Biochemist: The target is TP901-1 integrase: MAKKVAIYTRVSTTNQAEEGFSIDEQIDRLTKYAEAMGWQVSDTYTDAGFSGAKLERPAMQRLINDIENKAFDTVLVYKLDRLSRSVRDTLYLVKDVFTKNKIDFISLNESIDTSSAMGSLFLTILSAINEFERELEY

The starting minibinder is: QKRKEREKKFEEKFEEIKKEIEEAFEKELKEVKDKNENDKEYKELQNAFKSLLEWADSKLDEAMEKFRRQ

Folding the sequences together gives this model.
Amino acid sequence: MAKKVAIYTRVSTTNQAEEGFSIDEQIDRLTKYAEAMGWQVSDTYTDAGFSGAKLERPAMQRLINDIENKAFDTVLVYKLDRLSRSVRDTLYLVKDVFTKNKIDFISLNESIDTSSAMGSLFLTILSAINEFERELEY
Amino acid sequence: QKRKEREKKFEEKFEEIKKEIEEAFEKELKEVKDKNENDKEYKELQNAFKSLLEWADSKLDEAMEKFRRQ
């Protein structure tokens, strides 16, 4: 049974030189990966010119809303900072949005796959770092 | 100085978290090695966990750096 993959891509207007990959390069890399795995790309969600520090991004919000329509079962990003630069928001998305709704999350650069044993370790690490950050804000 | 004392506590917590992550990681690697005859798959998993650890370390460093600047 083939996975139905939502590809999410993002670039920031304030840090273009450090991002490395354009939107088109991210889509090309991720599409080729999905094809090699035999997965169906159901849609591509792109936030060009949006910071990874906040969740108020049009394509991210559309992606979240489309979960209720069962549009895909997997979210694929090139690297973790394309999803978010915030540990808190990453934990929220991966744990409370994706995993809660049985959506697998995959990040190529860090070799993250929440459907595997590494996914369990990843969530544990996210939770620990988030707790640490919250304690420091006090 | 209460701020210096708090910084020291958080540095100790920082190291504790890193140690727990490394121990969990080494446990997973050992289980894969014990069950897997393919050294190549073991090395690929090892590299993936190393990437995850580097990411985690970067995020912990960023958090501590922000704290020290306040």

Structural biologist: All structures and binding effects discussed here are computed predictions, not experimental measurements.

Biochemist: What happens with Lys59 to Arg and Phe67 to Gln, both in the binder's second helix?

Structural biologist: The predicted effect is strongly negative, so the starting design remains the baseline. Lys59 hydrogen-bonds to the backbone of target Arg85 and lies against target Val87 and Ile129; arginine keeps only Ile129. Polar Gln67 also gives up most of the phenylalanine's hydrophobic contact with target Leu136. Either loss could matter.

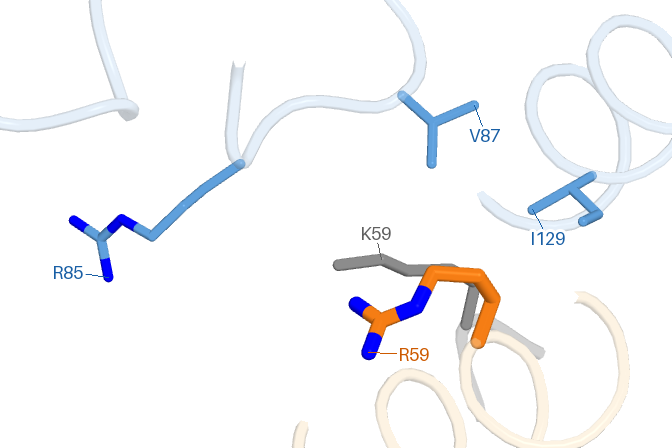
Lys59 to Arg near target Arg85, Val87 and Ile129, with the old side chain gray, the new one orange and target residues blue. In every panel, a dashed line is a polar contact in that particular model; the text goes by what most predictions agree on, which may be fewer bonds.

Biochemist: How about Phe14 to Ala and Glu28 to Asp in the first helix, with Lys59 to Phe?

Structural biologist: This is a much poorer predicted binder, with no reliable placement on the target. Alanine removes a ring that meets target Phe132, and Phe59 cannot supply lysine's hydrogen bond, but these are only possible causes. Glu28 had just a marginal contact to lose.

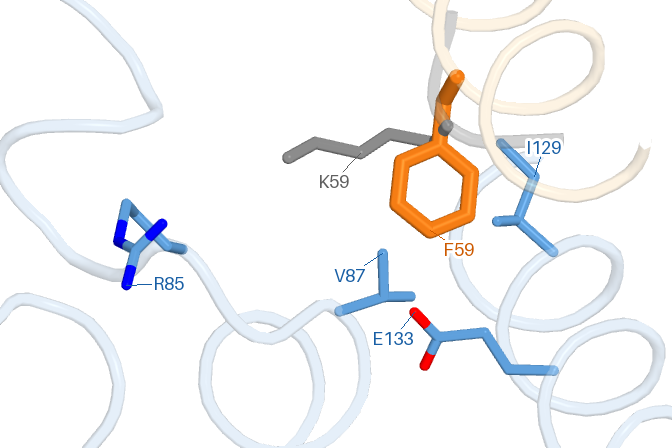
Lys59 to Phe, with target Arg85, Val87, Ile129 and Glu133.

Biochemist: And Phe14 to Lys with Leu45 to Phe?

Structural biologist: The predicted effect is positive, and this variant becomes the baseline. In the second helix, Leu45 only grazes target Met118, whereas the larger Phe45 covers it and Ala117. Lys14 still meets target Phe132, presumably through its hydrocarbon stem. Binder Phe25 and Trp55 gain target Leu121 and Val87 respectively, though Phe49 loses Met118. Fuller hydrophobic coverage may explain the gain.

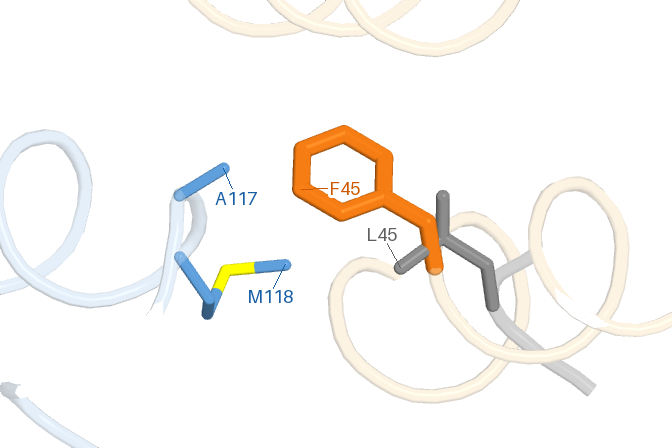
Leu45 to Phe beside target Ala117 and Met118.

Biochemist: What about Arg6 to Phe, Phe45 to Gln and Lys59 to Ala?

Structural biologist: Together they make a far poorer predicted binder. Gln45 largely lets go of target Ala117 and Met118, while short Ala59 loses the Arg85 hydrogen bond and Val87. In the first helix, Phe6 drops arginine's faint contacts with the target's C-terminal end. New contacts elsewhere apparently cannot compensate.

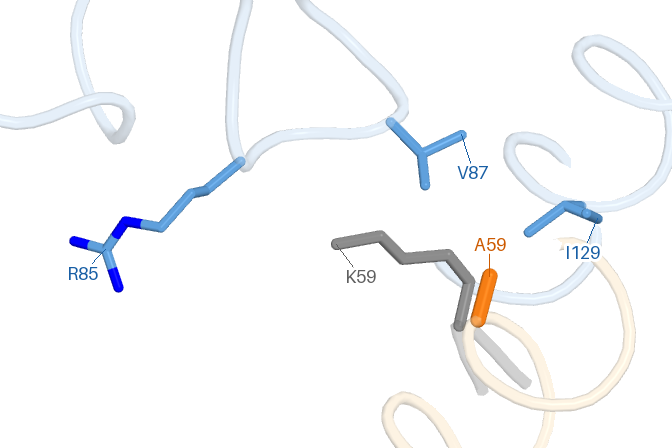
Lys59 to Ala, with target Arg85, Val87 and Ile129.

Biochemist: Suppose we take Val32 to Ala, Leu52 to Ile and Ala56 to Leu.

Structural biologist: The predicted effect is negative. Leu52, midway along the second helix, nestles against target Ile112, Phe122 and Ile125; isoleucine trades the last two for Met118. Leu56 reaches target Ile125 and Ile129 more fully than alanine, but neighbouring Trp55 loses target Val87. Ala32 sheds only a slight contact. Side-chain shape may matter here as much as hydrophobicity.

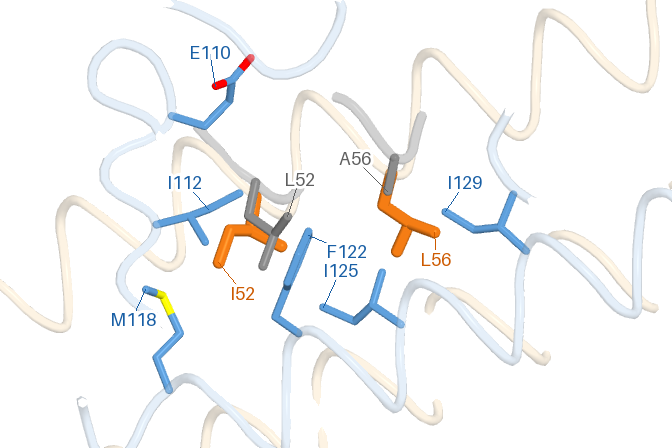
Leu52 to Ile and Ala56 to Leu, with target Ile112, Met118, Phe122, Ile125 and Ile129.

Biochemist: What do Phe10 to Glu, Ile17 to Glu and Leu52 to Ser do?

Structural biologist: The predicted effect is severely negative, and the binder's position becomes uncertain. In the baseline's first helix, Phe10 and Ile17 both meet target Phe132, and Phe10 also reaches Glu135 and Leu136. Charges there, plus a small polar residue at 52, probably leave the target's hydrophobic surface poorly matched.

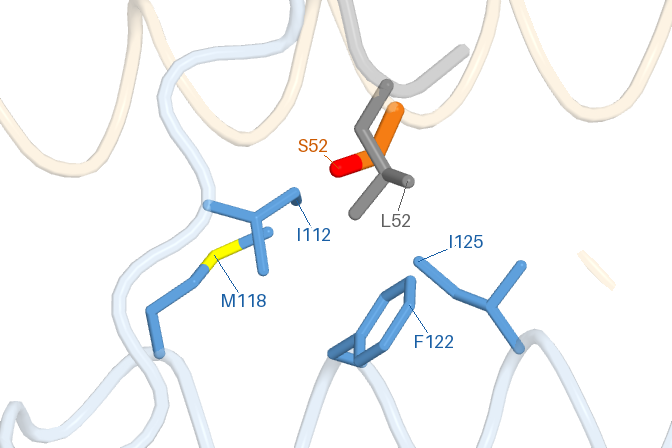
Leu52 to Ser, with target Ile112, Met118, Phe122 and Ile125.

Biochemist: And Ala48 to Pro with Phe67 to Leu?

Structural biologist: That is a poorer predicted binder. Pro48 sits closer against target Ser111 than alanine, Leu67 keeps target Leu136, and binder Arg6 gains hydrogen bonds to the target backbone. The contacts don't explain the decline, though proline may strain the second helix.

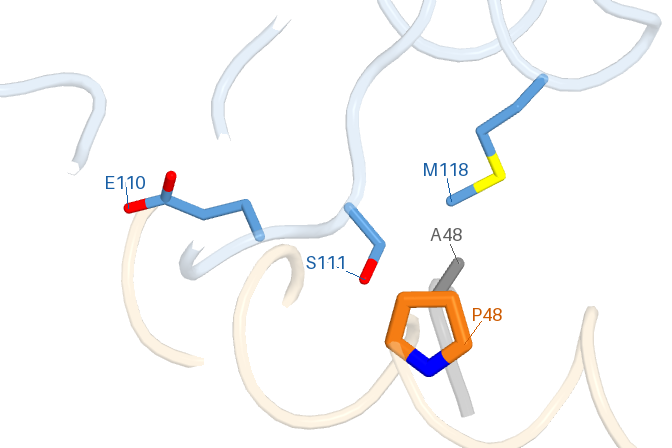
Ala48 to Pro near target Glu110, Ser111 and Met118.

Biochemist: How does the binder take Arg6 to Met, Leu52 to Met and Trp55 to Leu?

Structural biologist: The predicted effect is negative. Met52 preserves leucine's partners, and Met6 loses only faint contacts. The clearest change is at 55: tryptophan's broad ring spans target Leu80, Val87 and Leu126, while leucine merely brushes Leu80 and Leu126. That is my main suspect, although binder Phe45 and Phe49 also lose contacts and Asn47 gains hydrogen bonds.

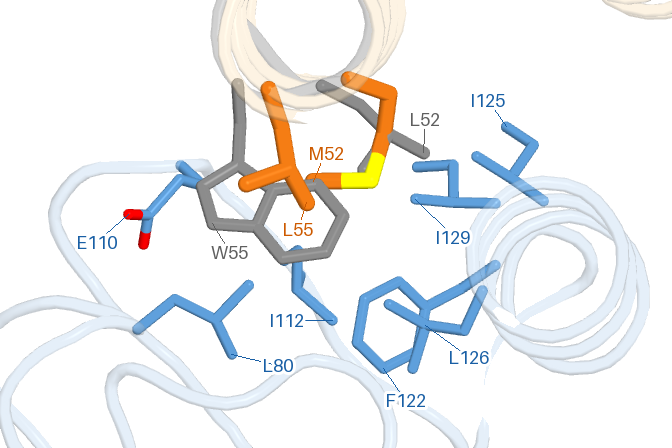
Leu52 to Met and Trp55 to Leu, with target Leu80, Ile112, Phe122, Ile125 and Leu126.

Biochemist: What of Ala24 to Met, Phe49 to Leu and Asp57 to Asn?

Structural biologist: This is a better predicted binder and becomes the baseline. From the first helix, Met24 stretches to target Leu121 and Thr124, where alanine hardly reaches. Leu49 switches from target Leu121 to Met118, and position 57 stays clear of the target. Binder Phe25 gains target Ile125, while Phe45 loses Ala117. The two helices may now share this hydrophobic patch more effectively.

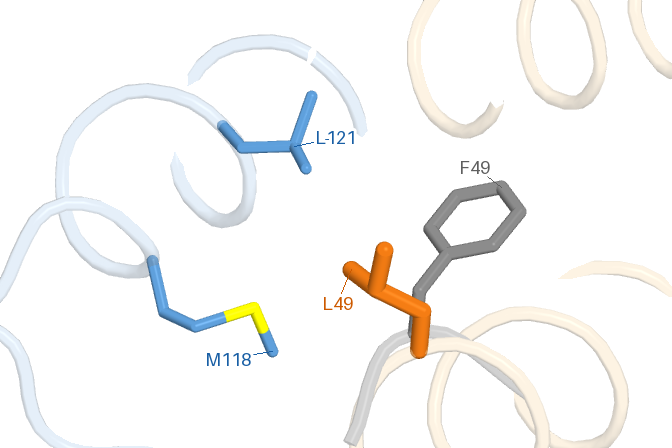
Phe49 to Leu beside target Met118 and Leu121.

Biochemist: How do Ile21 to Glu, Ala48 to Asn and Ser51 to Glu fare?

Structural biologist: Their predicted effect is negative, even though Asn48 adds a hydrogen bond to target Ser111. Glu21 keeps isoleucine's contact with target Ile125 but brings a charge to that nonpolar surface. Glu51 has less contact than serine with target Glu110, whose like charge may repel it.

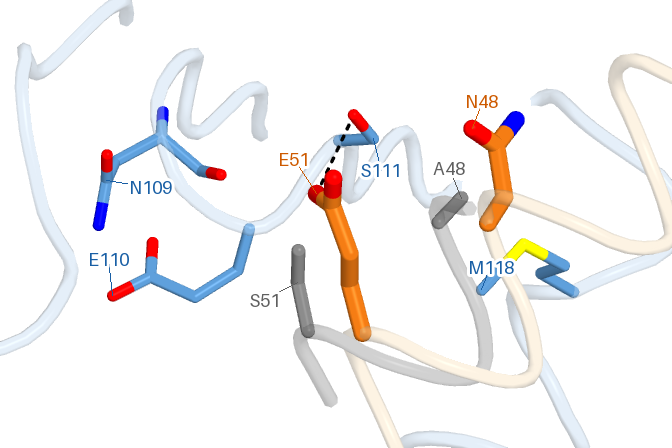
Ala48 to Asn and Ser51 to Glu, with target Asn109, Glu110, Ser111 and Met118.

Biochemist: And Ala48 to Lys with Ala56 to Pro?

Structural biologist: The pair gives a poorer predicted binder. Lys48 reaches target Ser111 and Met118, and Pro56 meets Ile125. However, binder Leu52 loses target Phe122 and Ile125, and Ser51 loses Glu110. Proline lacks the backbone NH a helix needs, so it may distort this stretch.

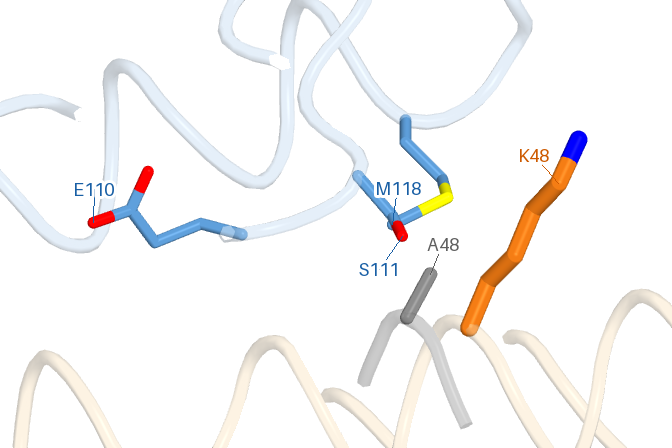
Ala48 to Lys near target Glu110, Ser111 and Met118.

Biochemist: What follows from Lys59 to Gly and Met64 to Gln?

Structural biologist: A strongly negative predicted effect. Glycine forfeits the hydrogen bond to target Arg85, the Val87 contact and most of the Ile129 contact, and may loosen the helix. Further along, Gln64 only skims target Phe132, against which methionine rests. Each variant replacing Lys59 fares badly, though always alongside other mutations.

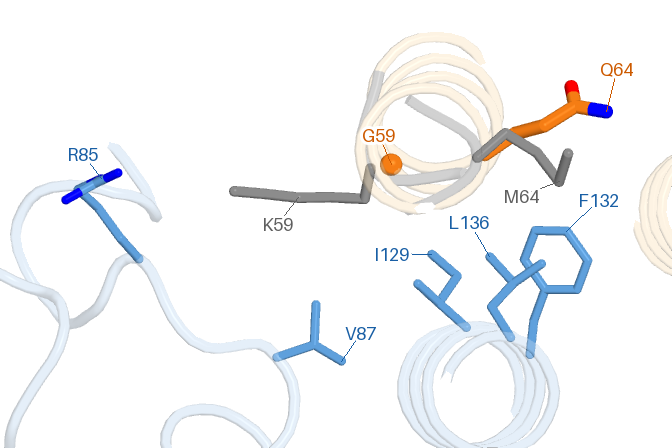
Lys59 to Gly and Met64 to Gln, with target Arg85, Val87, Ile129, Phe132 and Leu136.

Biochemist: How about Ser51 to Asn, Met64 to His and Phe67 to Tyr?

Structural biologist: This variant is a poorer predicted binder. Asn51 swaps contact with target Glu110 for a hydrogen bond to the Asn109 backbone. His64 and Tyr67 keep target Phe132 and Leu136 respectively. The contacts offer no clear cause, but both side chains are more polar than before, which may suit those partners less.

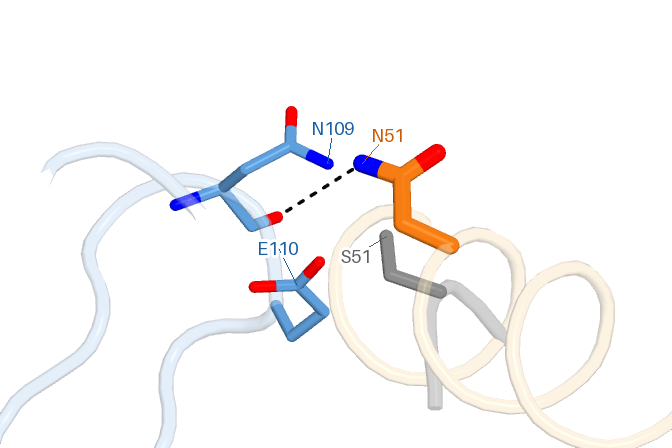
Ser51 to Asn beside target Asn109 and Glu110.

Biochemist: What about Gln1 to Ser, Lys13 to Arg and Glu28 to Phe?

Structural biologist: The predicted effect is positive, making this the baseline. In the first helix, Phe28 covers target Ala117, Met118 and Leu121, a nonpolar patch that glutamate scarcely reaches. Arg13 keeps target Phe132 but loses lysine's salt bridge to Glu135, and the N-terminal residue makes no lasting contact. Binder Ala48 settles against target Ser111 and Met118, while Leu49 loses Met118. Phe28 seems the likeliest contributor.

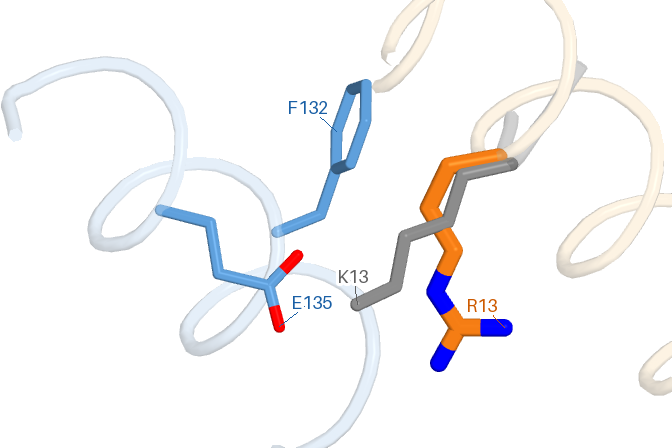
Lys13 to Arg beside target Phe132 and Glu135.

Biochemist: And Phe10 to Met with Ser51 to Asn?

Structural biologist: The predicted effect is roughly neutral, so the baseline stays. Methionine retains the ring's contacts with target Glu135 and Leu136, suggesting that position 10 need not be aromatic. Asn51 again trades target Glu110 for a hydrogen bond to Asn109, with no net benefit from the pair.

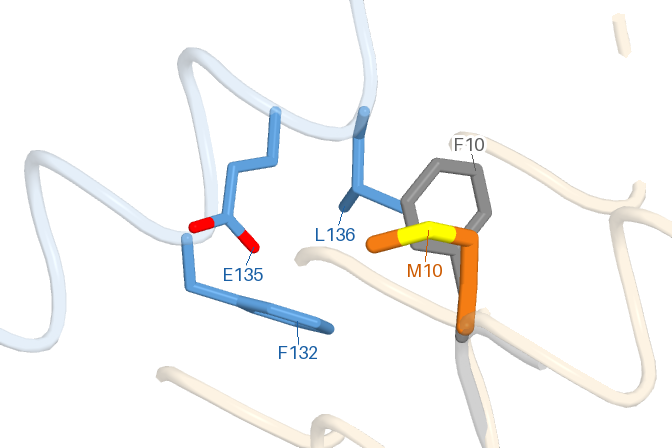
Phe10 to Met, with target Phe132, Glu135 and Leu136.

Biochemist: What happens with Arg13 to Lys and Glu44 to Lys?

Structural biologist: Predicted binding is essentially unchanged, and the baseline holds. Lys13 keeps target Phe132 and restores the Glu135 salt bridge, while position 44 in the second helix stays off the target. That bridge may be worth little, as exposed ion pairs often are.

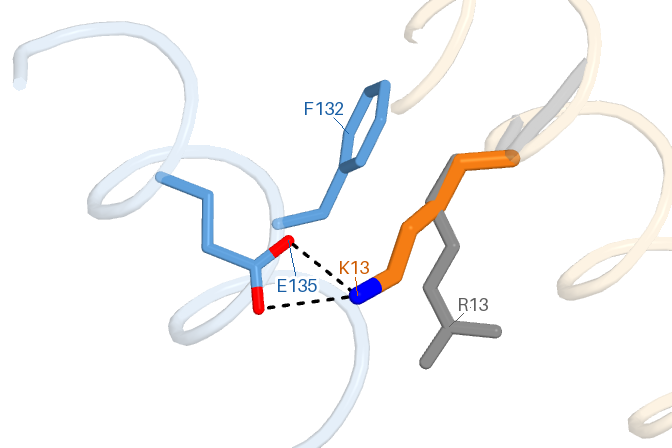
Arg13 to Lys beside target Phe132 and Glu135.

Biochemist: Which design is best overall?

Structural biologist: The one carrying Ser1, Arg13, Lys14, Met24, Phe28, Phe45, Leu49 and Asn57. It is a far better predicted binder than the start, with a confidently modelled interface.

Its sequence is: SKRKEREKKFEERKEEIKKEIEEMFEKFLKEVKDKNENDKEYKEFQNALKSLLEWANSKLDEAMEKFRRQ

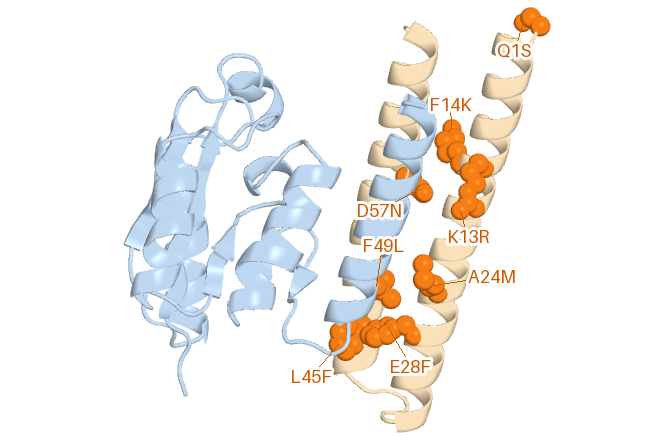
The final complex, with the target pale blue, the binder pale orange and side chains differing from the start as orange spheres.

Biochemist: So what does this target want from a binder?

Structural biologist: The predictions favor broad hydrophobic coverage, though no mutation is tested alone. Large nonpolar residues at binder positions 24, 25, 28 and 45 cover the target from Ala117 to Ile125. Leu52 fits against target Ile112, Phe122 and Ile125, and Trp55 spans Leu80, Val87, Leu126 and Ile129. Binder Ile21 meets target Ile125; Ile17, Leu60, Ala63 and the long stems at 13 and 14 surround Phe132; and Phe67, with phenylalanine or methionine at 10, covers Leu136.

The polar residue most worth keeping appears to be binder Lys59, which hydrogen-bonds to the backbone of target Arg85 and, in the final model, forms a salt bridge with Asp81. The predictions also favor keeping alanine at binder positions 48 and 56, and avoiding helix prolines, acidic residues against the hydrophobic face, and smaller or more polar replacements at 45, 52, 55, 64 and 67.